The target is a gamma-glutamylcyclotransferase family protein from an unclassified Microbacterium, or possibly one domain of it.

Target sequence: MAEDATELLFVYGLLTRTDLQLDTFGRRIETTPDVLPGYRLGYAEFDMPLVAGLTGMRRHPVAHETDDPLDKLVGDVLELTLAELDAADEYAAPGYRRIRATLESGVDAWVFVPLTPPAVGD

Starting minibinder sequence: MKTLLEVAKEVAEEFKEQPGFKEVIIKERKDRYFLHTYFDNGLYNGLAVYKSKKTKKIKAVFLFFFYKSQ

Structure prediction before any mutation:
């Protein structure tokens, strides 16, 4: 029941990697491709040689929330236990919150979206 | 050999040099550091800096990038 893998989390990026799954959840998790409407994929490029060397990436995917259902973000669904979902929360905190979203397949899943950024100096 | 913290601080310095940089917050966890970076244009990202158990090398992974809705 609470220990079963009953929670669905939509991700776009690195939680599909086996090494990160092992570090986060202690097991490899099967992924199922799906699509999140209302977002568009863009890219950020930074002149950050240390970050590029550590990540192996010079260009970084960026999700733009548009609220246009014709915009689509391709990703994957992970089937997690509640404990594993709590572990994913640790990766996202404090900058993100979970919402429920209906994916293009008709599946309802959790999605991490940014909190309103804290105002610096406000 | 640099520590995870030393690498995390160097990563934060690279973010501070980027146009529109606003703030970076470094959070310590059991076996890694998270960097949460905010920009004036609404870009927010999370980055984890950790040591690979396989290769013993320090690596980083971007967890999330978002712009706010317009």
């Amino acid at each position: 029941m609470a220990e079963d893998a009953t929670e669905l989390l939509f991700v776009y990026g690195l939680l599909t990697r086996t090494d990160l799954q092992l570090d986060t959840f202690g097991r490899r998790i099967e992924t199922t491709p799906d699509v999140l409407p209302g977002y568009r994929l863009g890219y950020a490029e930074f002149d950050m040689p240390l970050v590029a060397g550590l990540t192996g990436m010079r260009r970084h995917p960026v999700a733009h929330e548009t609220d246009d259902p014709l915009d689509k973000l391709v990703g994957d669904v992970l089937e997690l236990t509640l404990a594993e979902l709590d572990a994913a929360d640790e990766y996202a905190a404090p900058g993100y919150r979970r919402i429920r979203a209906t994916l293009e397949s008709g599946v309802d899943a959790w999605v991490f979206v940014p909190l309103t950024p804290p105002a610096v100096g406000d | 050999m640099k520590t995870l913290l030393e690498v995390a601080k160097e990563v934060a310095e690279e973010f501070k040099e980027q146009p529109g940089f606003k703030e970076v917050i470094i959070k310590e966890r059991k076996d890694r550091y998270f960097l949460h970076t905010y920009f004036d244009n609404g870009l927010y990202n999370g980055l984890a800096v950790y040591k690979s158990k396989k290769t013993k090398k320090i690596k980083a992974v971007f967890l999330f990038f978002f712009y706010k809705s317009q």

Nothing here was measured: all structures and effects on binding are computational predictions.

The first mutant changes binder Ala60 to Lys, and predicted affinity falls sharply. Ala60, in the fourth strand, rests against target Leu54 and shares a backbone hydrogen bond with it. With lysine, the binder cannot be placed reliably, perhaps because a long, charged side chain fits poorly where the backbones come so close. The starting design remains the parent sequence.

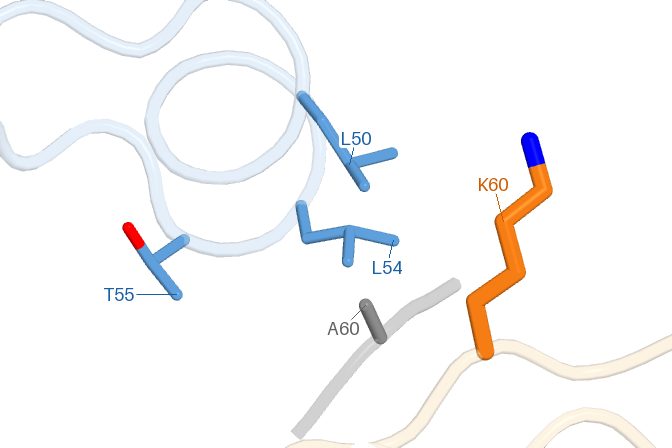
Binder Ala60 to Lys, with the old side chain in gray, the new one in orange, and target Leu50, Leu54 and Thr55 in blue. Only one of the repeated predictions is pictured each time, with dashes for its possible hydrogen bonds; only those that persist from model to model count as bonds in the text.

Changing Glu14 to Tyr and Ser69 to His gives a much poorer predicted binder. In the parent sequence, Glu14 reaches from the binder's helix to hydrogen-bond with the backbone of target Leu50 and Val51, while loop residue Ser69 touches target Glu65. The mutant has no dependable docking arrangement. A carboxylate suits the exposed amides at the start of that target helix, so losing this cap is a plausible cause, though the substitutions are not separated.

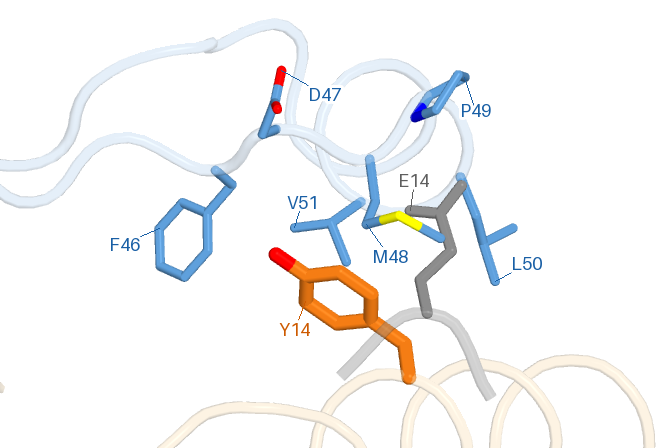
Binder Glu14 to Tyr, beside the target stretch from Phe46 to Val51.

With Val61 to Leu, predicted affinity rises. Valine at this fourth-strand position contacts target Leu14; leucine keeps that contact and also reaches target Leu20 and Tyr91. The extra carbon probably fills this hydrophobic patch better. Binder Lys59 also ceases to sit near the like charge of target Arg17, which may help. This mutant becomes the parent sequence.

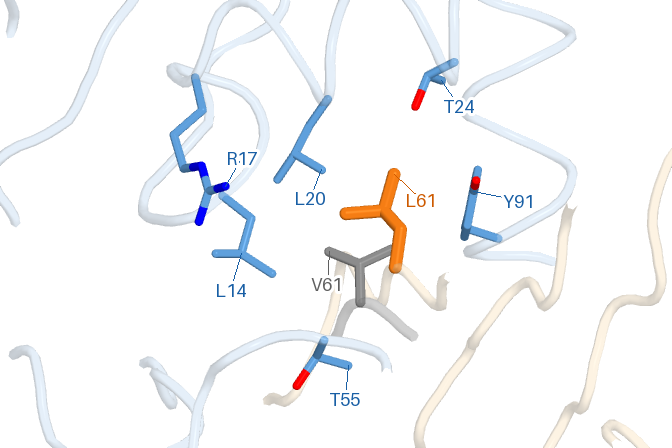
Binder Val61 to Leu, among target Leu14, Arg17, Leu20 and Tyr91.

The mutant combining Lys9 to Glu with His36 to Leu comes out behind in the prediction. Neither residue at helix position 9 holds a steady target contact. His36, in the second strand, hydrogen-bonds to the backbone of target Glu90 and lies against target Pro94, whereas leucine only grazes target Gly95. The binder shifts, and its Leu61 loses target Tyr91. Either substitution could be responsible, and neither is kept.

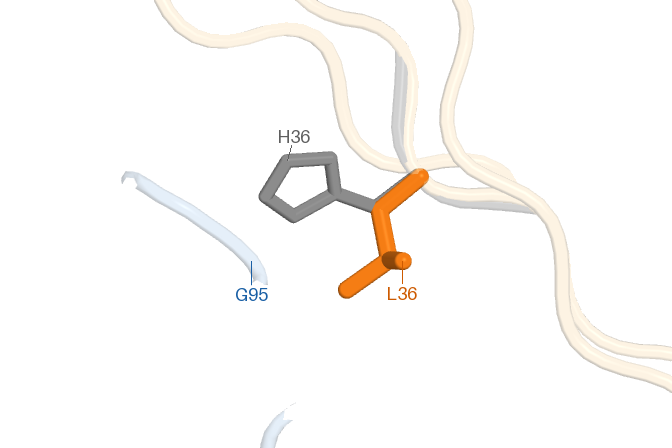
Binder His36 to Leu near target Gly95, with the old binder laid onto the new pose.

Glu14 to Trp together with His36 to Trp is far inferior by the score. Glu14's hydrogen bonds to the backbone of target Leu50 and Val51 are again at stake, as is that of His36 to target Glu90. No reliable complex emerges to inspect, but a bulky indole cannot accept hydrogen bonds as a carboxylate does, and it may crowd either site.

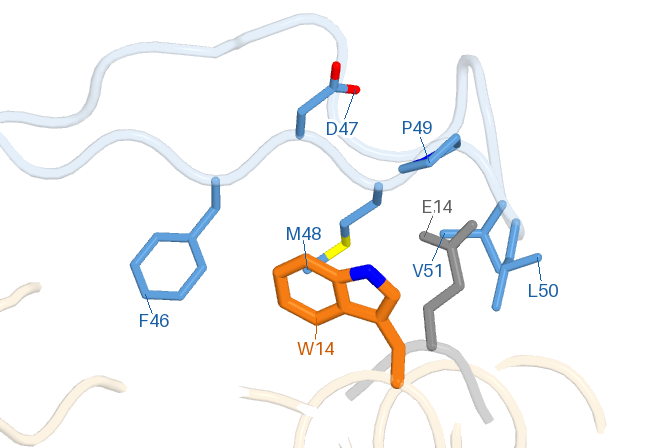
Binder Glu14 to Trp, with target Met48, Pro49, Leu50 and Val51.

When Arg29 goes to Asn and Gln70 to Leu, predicted affinity falls. Arg29, in the first strand, forms a salt bridge with target Glu90, which the shorter, neutral asparagine scarcely reaches. The binder's terminal residue has no lasting contact in either form. The lost charge pair may matter in this setting, but binder Phe34 also leaves target Tyr91, and binder Lys59 loses a salt bridge to target Asp19.

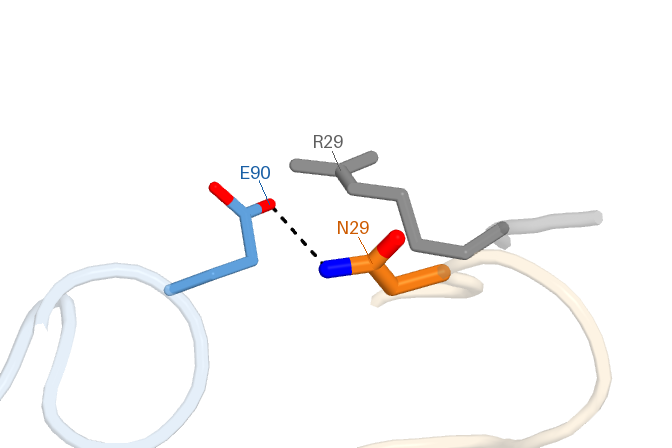
Binder Arg29 to Asn, opposite target Glu90.

Substituting Phe62 to Met and Tyr67 to Asp yields a better predicted binder. Phe62, in the fourth strand, touches target Leu14, Thr55, Met57, His60 and Pro61; methionine lies against target Phe46 and His60 and hydrogen-bonds to the latter through its backbone. In the fifth strand, Asp67 retains contact with target His64 but gives up tyrosine's packing on target Val62 and backbone pairing with target Ala63 and Glu65.

Binder Phe15 and Leu47 meanwhile gain target Val51. Slimmer side chains may let the surfaces settle together more comfortably, although neither substitution can be credited alone. Both enter the parent sequence.

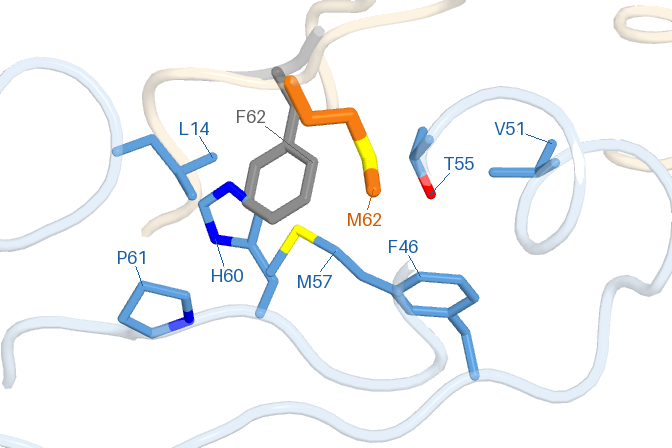
Binder Phe62 to Met, surrounded by target Leu14, Phe46, Thr55, Met57, His60 and Pro61.

Glu14 to Gln, paired with Phe66 to Gly, is inferior by the score. Glutamine keeps the hydrogen bond to the backbone of target Leu50 but not to that of Val51, consistent with an amide capping the helix less well than a carboxylate. In the fifth strand, glycine removes the ring that rested on target Pro114 and probably loosens the backbone. Both losses could contribute.

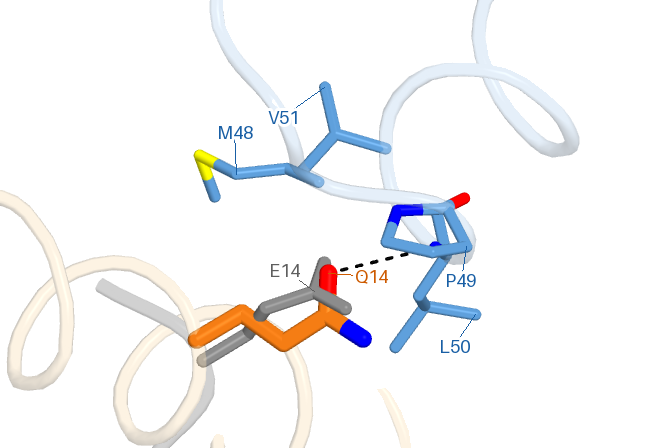
Binder Glu14 to Gln, next to target Met48 through Val51.

Predicted affinity is essentially unchanged by Lys59 to Ser with Phe64 to Trp. Serine gives up a salt bridge to target Asp23. At loop position 64, phenylalanine contacts target Tyr91, Ala92 and Phe112, while tryptophan, in a shifted complex, meets target Ala44, Phe46, His60 and Val62. New hydrophobic packing may offset what is lost. The parent sequence stays as it is.

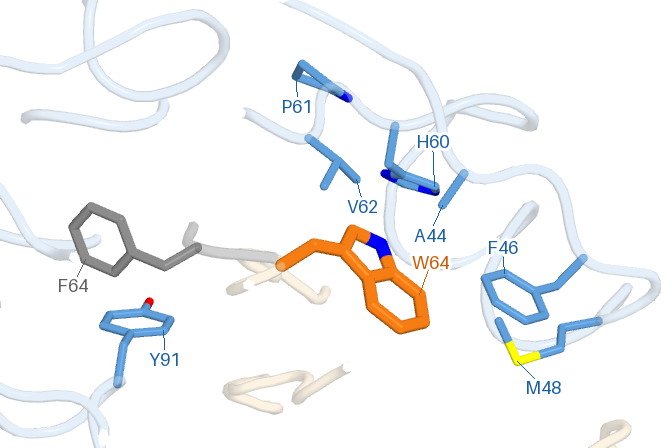
Binder Phe64 to Trp, with target Ala44, Phe46, His60, Val62 and Tyr91.

A mutant carrying Arg32 to Lys and His36 to Leu comes out ahead in the prediction. Both second-strand positions trade hydrogen bonds for packing. Arg32 bonds to target Tyr91 and the backbone of target Asp23, whereas lysine simply lies against Tyr91. Leucine replaces histidine's contacts at target Glu90 and Pro94 with one at Gly95. The binder shifts, bringing its Lys27 and Arg29 onto target Pro94 and breaking the salt bridge from Arg29 to target Glu90.

That bridge therefore seems dispensable in this arrangement. Since Leu36 earlier appeared in a poorer mutant, its value may depend on the surrounding sequence. Both substitutions are carried forward.

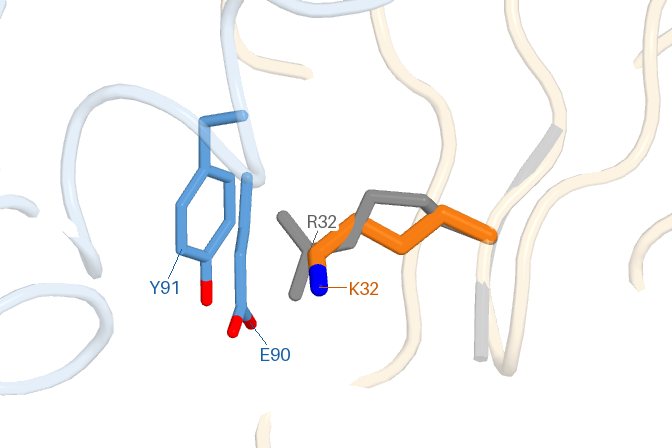
Binder Arg32 to Lys near target Glu90 and Tyr91, with the old binder superimposed on the new pose.

Lys22 to Ser plus Phe39 to Tyr makes a poorer predicted binder. In the first strand, serine loses lysine's contact with target Val120. In the second, tyrosine sits against target Phe46 just as phenylalanine does. The lost contact is the visible difference, but placing a hydroxyl near a hydrophobic surface could also carry a cost.

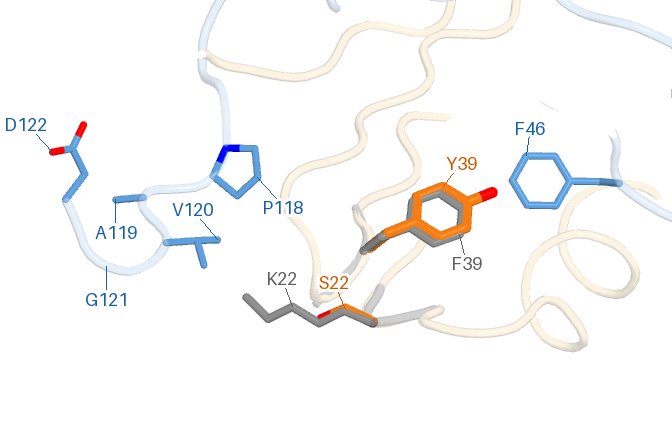
Binder Phe39 to Tyr and Lys22 to Ser, with target Phe46 and Pro118 through Asp122.

Tyr44 to Phe comes out about level with the parent sequence in the prediction. This third-strand ring keeps its packing against target Tyr96 and Pro114, and a simple contact replaces its hydrogen bond to the backbone of target Gly95. The hydroxyl apparently adds little. The parent sequence retains tyrosine.

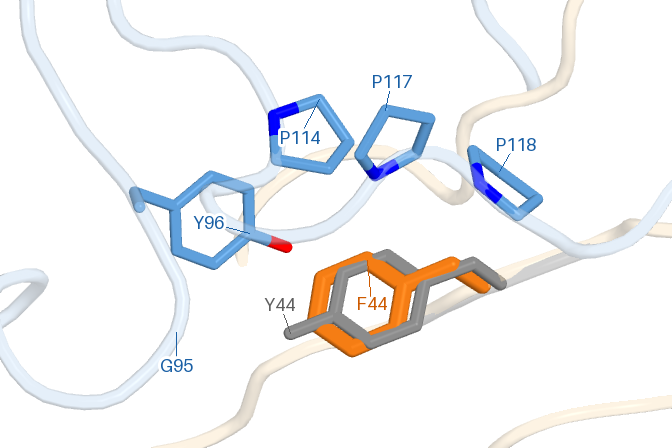
Binder Tyr44 to Phe, beside target Gly95, Tyr96 and Pro114.

On changing Glu14 to Pro, predicted affinity falls steeply. Proline still touches target Met48 but loses the packing on target Pro49 and Leu50 and the hydrogen bonds that cap their helix. Binder Gln18 also loses its bond to the backbone of target Asp47. This substitution isolates position 14, although proline may distort the binder's own helix as well as removing the cap.

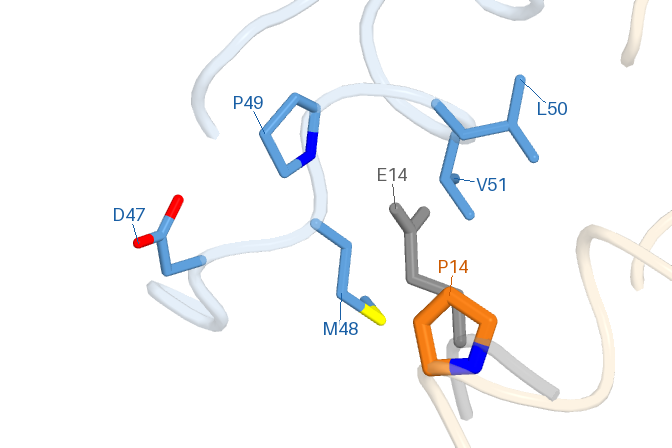
Binder Glu14 to Pro, facing target Asp47 through Val51.

The combination of Pro19 to Phe and Phe64 to His is far inferior by the score. At loop position 19, phenylalanine keeps proline's contact with target Phe46 and adds target Met48, but neighboring binder Gln18 loses its hydrogen bond to target Asp47. In the current parent sequence, Phe64 nestles among target Tyr12, Leu41, Pro61, Val62 and Ala63; histidine keeps Tyr12 and otherwise turns to target Tyr96 and Phe112. A more polar ring may suit that largely hydrophobic site badly, or losing proline may unsettle the other loop.

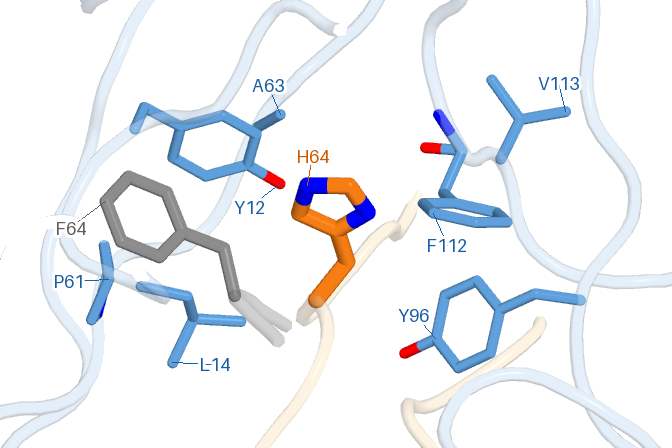
Binder Phe64 to His, among target Tyr12, Pro61, Ala63, Tyr96 and Phe112.

With Leu47 to Val and Phe65 to Leu, the mutant comes out well behind in the prediction. Valine, in the third strand, no longer reaches target Val51, and binder Met62 loses that contact too. Phe65, in the fifth strand, packs against target Phe46, Met48, His60 and Val62 while its backbone pairs with target Pro61 and Ala63. Leucine there touches only target Ala44 and Val62, without the pairing, suggesting that the ring helps seat the strand. The cost cannot be divided between the substitutions.

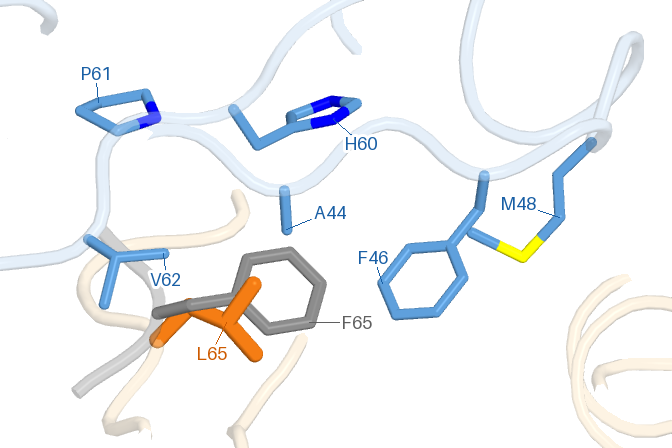
Binder Phe65 to Leu, with target Ala44, Phe46, Met48, His60 and Val62.

Lys32 to Arg alongside Leu47 to Ile produces a much poorer predicted binder. Arginine lies on target Tyr91 as lysine does, while isoleucine, branched nearer the backbone, only brushes target Val51, which leucine contacts steadily. Elsewhere, binder Lys27 and Arg29 leave target Pro94, and binder Lys30 loses its salt bridge with target Glu90. The modest changes at the substituted sites do not by themselves explain so large a drop.

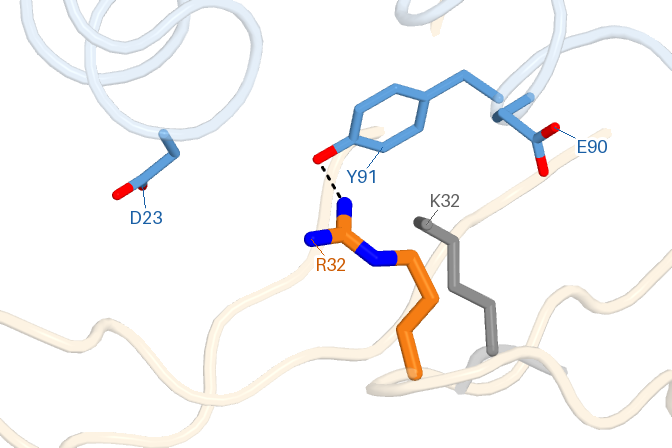
Binder Lys32 to Arg, near target Asp23, Glu90 and Tyr91.

Asp67 to Leu leaves predicted affinity about where it was. Aspartate now hydrogen-bonds to target His64, and its backbone pairs with target Ala63 and Glu65. Leucine exchanges these interactions for packing on target Pro114 and Pro117, seemingly an even trade of polar for hydrophobic contact. Asp67 stays in the parent sequence.

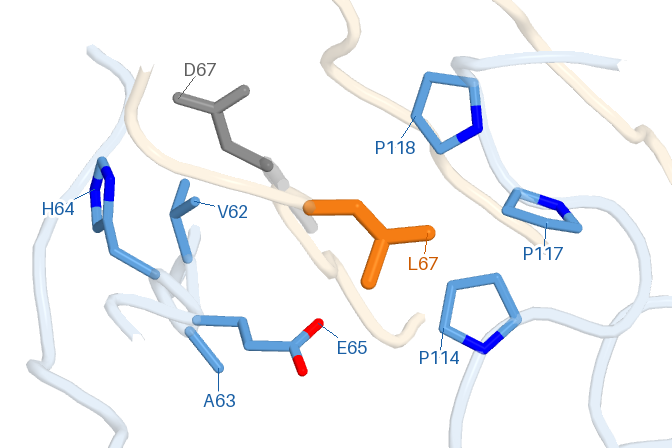
Binder Asp67 to Leu, with target Ala63, His64, Glu65, Pro114 and Pro117.

Predicted affinity falls when Phe65 to Leu is joined by Phe66 to Tyr. Leucine again lacks the backbone pairing with target Pro61 and Ala63 and makes only glancing contacts. Phe66 sits among target Tyr12, Ala63, Tyr96 and Pro114, whereas tyrosine merely skims target Val62, Ala63 and Glu65. The fifth strand appears less well seated, whether through the missing ring, the added hydroxyl or both, and neither substitution is kept.

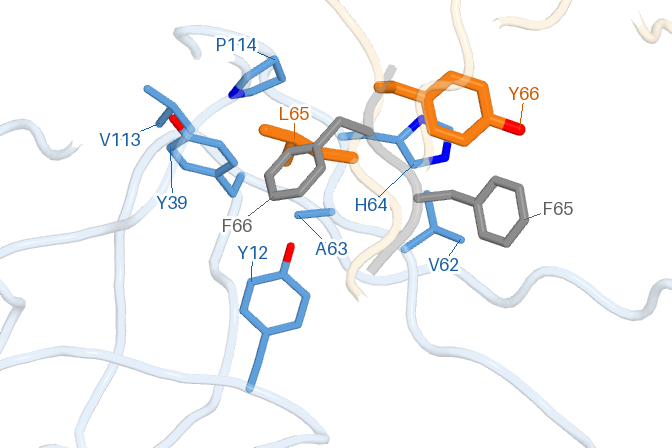
Binder Phe65 to Leu and Phe66 to Tyr, with target Tyr12, Val62, Ala63 and Pro114.

The best design overall carries Arg32 to Lys, His36 to Leu, Val61 to Leu, Phe62 to Met and Tyr67 to Asp. It is a far better predicted binder than the starting design, and its interface is modelled with confidence.

Final sequence: MKTLLEVAKEVAEEFKEQPGFKEVIIKERKDKYFLLTYFDNGLYNGLAVYKSKKTKKIKALMLFFFDKSQ

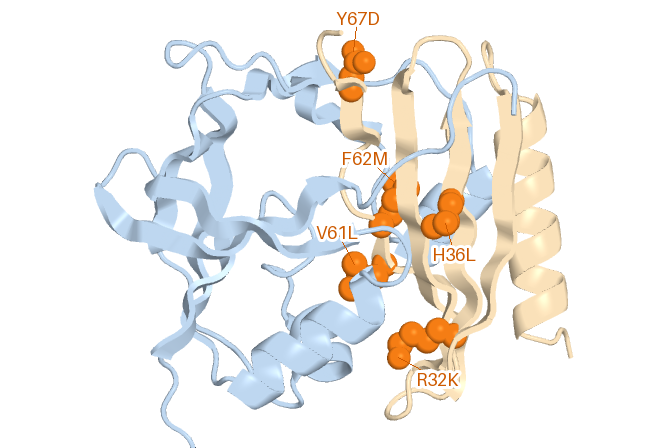
The whole final complex, with the target in pale blue, the binder in pale orange, and side chains that differ from the start as orange spheres.

Against this target, the predictions favor a binder that combines hydrogen bonds to exposed backbone with well-fitted hydrophobic side chains. Binder position 14 is best served by glutamate, capping the target helix at Leu50 and Val51. Position 60 favors small alanine over lysine beside target Leu54, and position 61 favors leucine over valine for its reach toward target Tyr91. Binder Phe64, Phe65 and Phe66 cover the target strand around Val62 and its flanking aromatics, while binder Leu47 and Met62 meet target Val51. Binder Lys32 and Leu36, taken together, suit the target surface from Tyr91 to Gly95. The evidence for these latter groups comes from paired substitutions, so it is less certain for any single residue.

The predictions tolerate phenylalanine or tyrosine at binder position 44, aspartate or leucine at 67 and, in an earlier parent sequence alongside Ser59, tryptophan at 64. They argue against replacing Glu14 or putting a long, charged residue at 60 and, more tentatively, against beta-branched residues at 47 and smaller or more polar side chains at 64 to 66.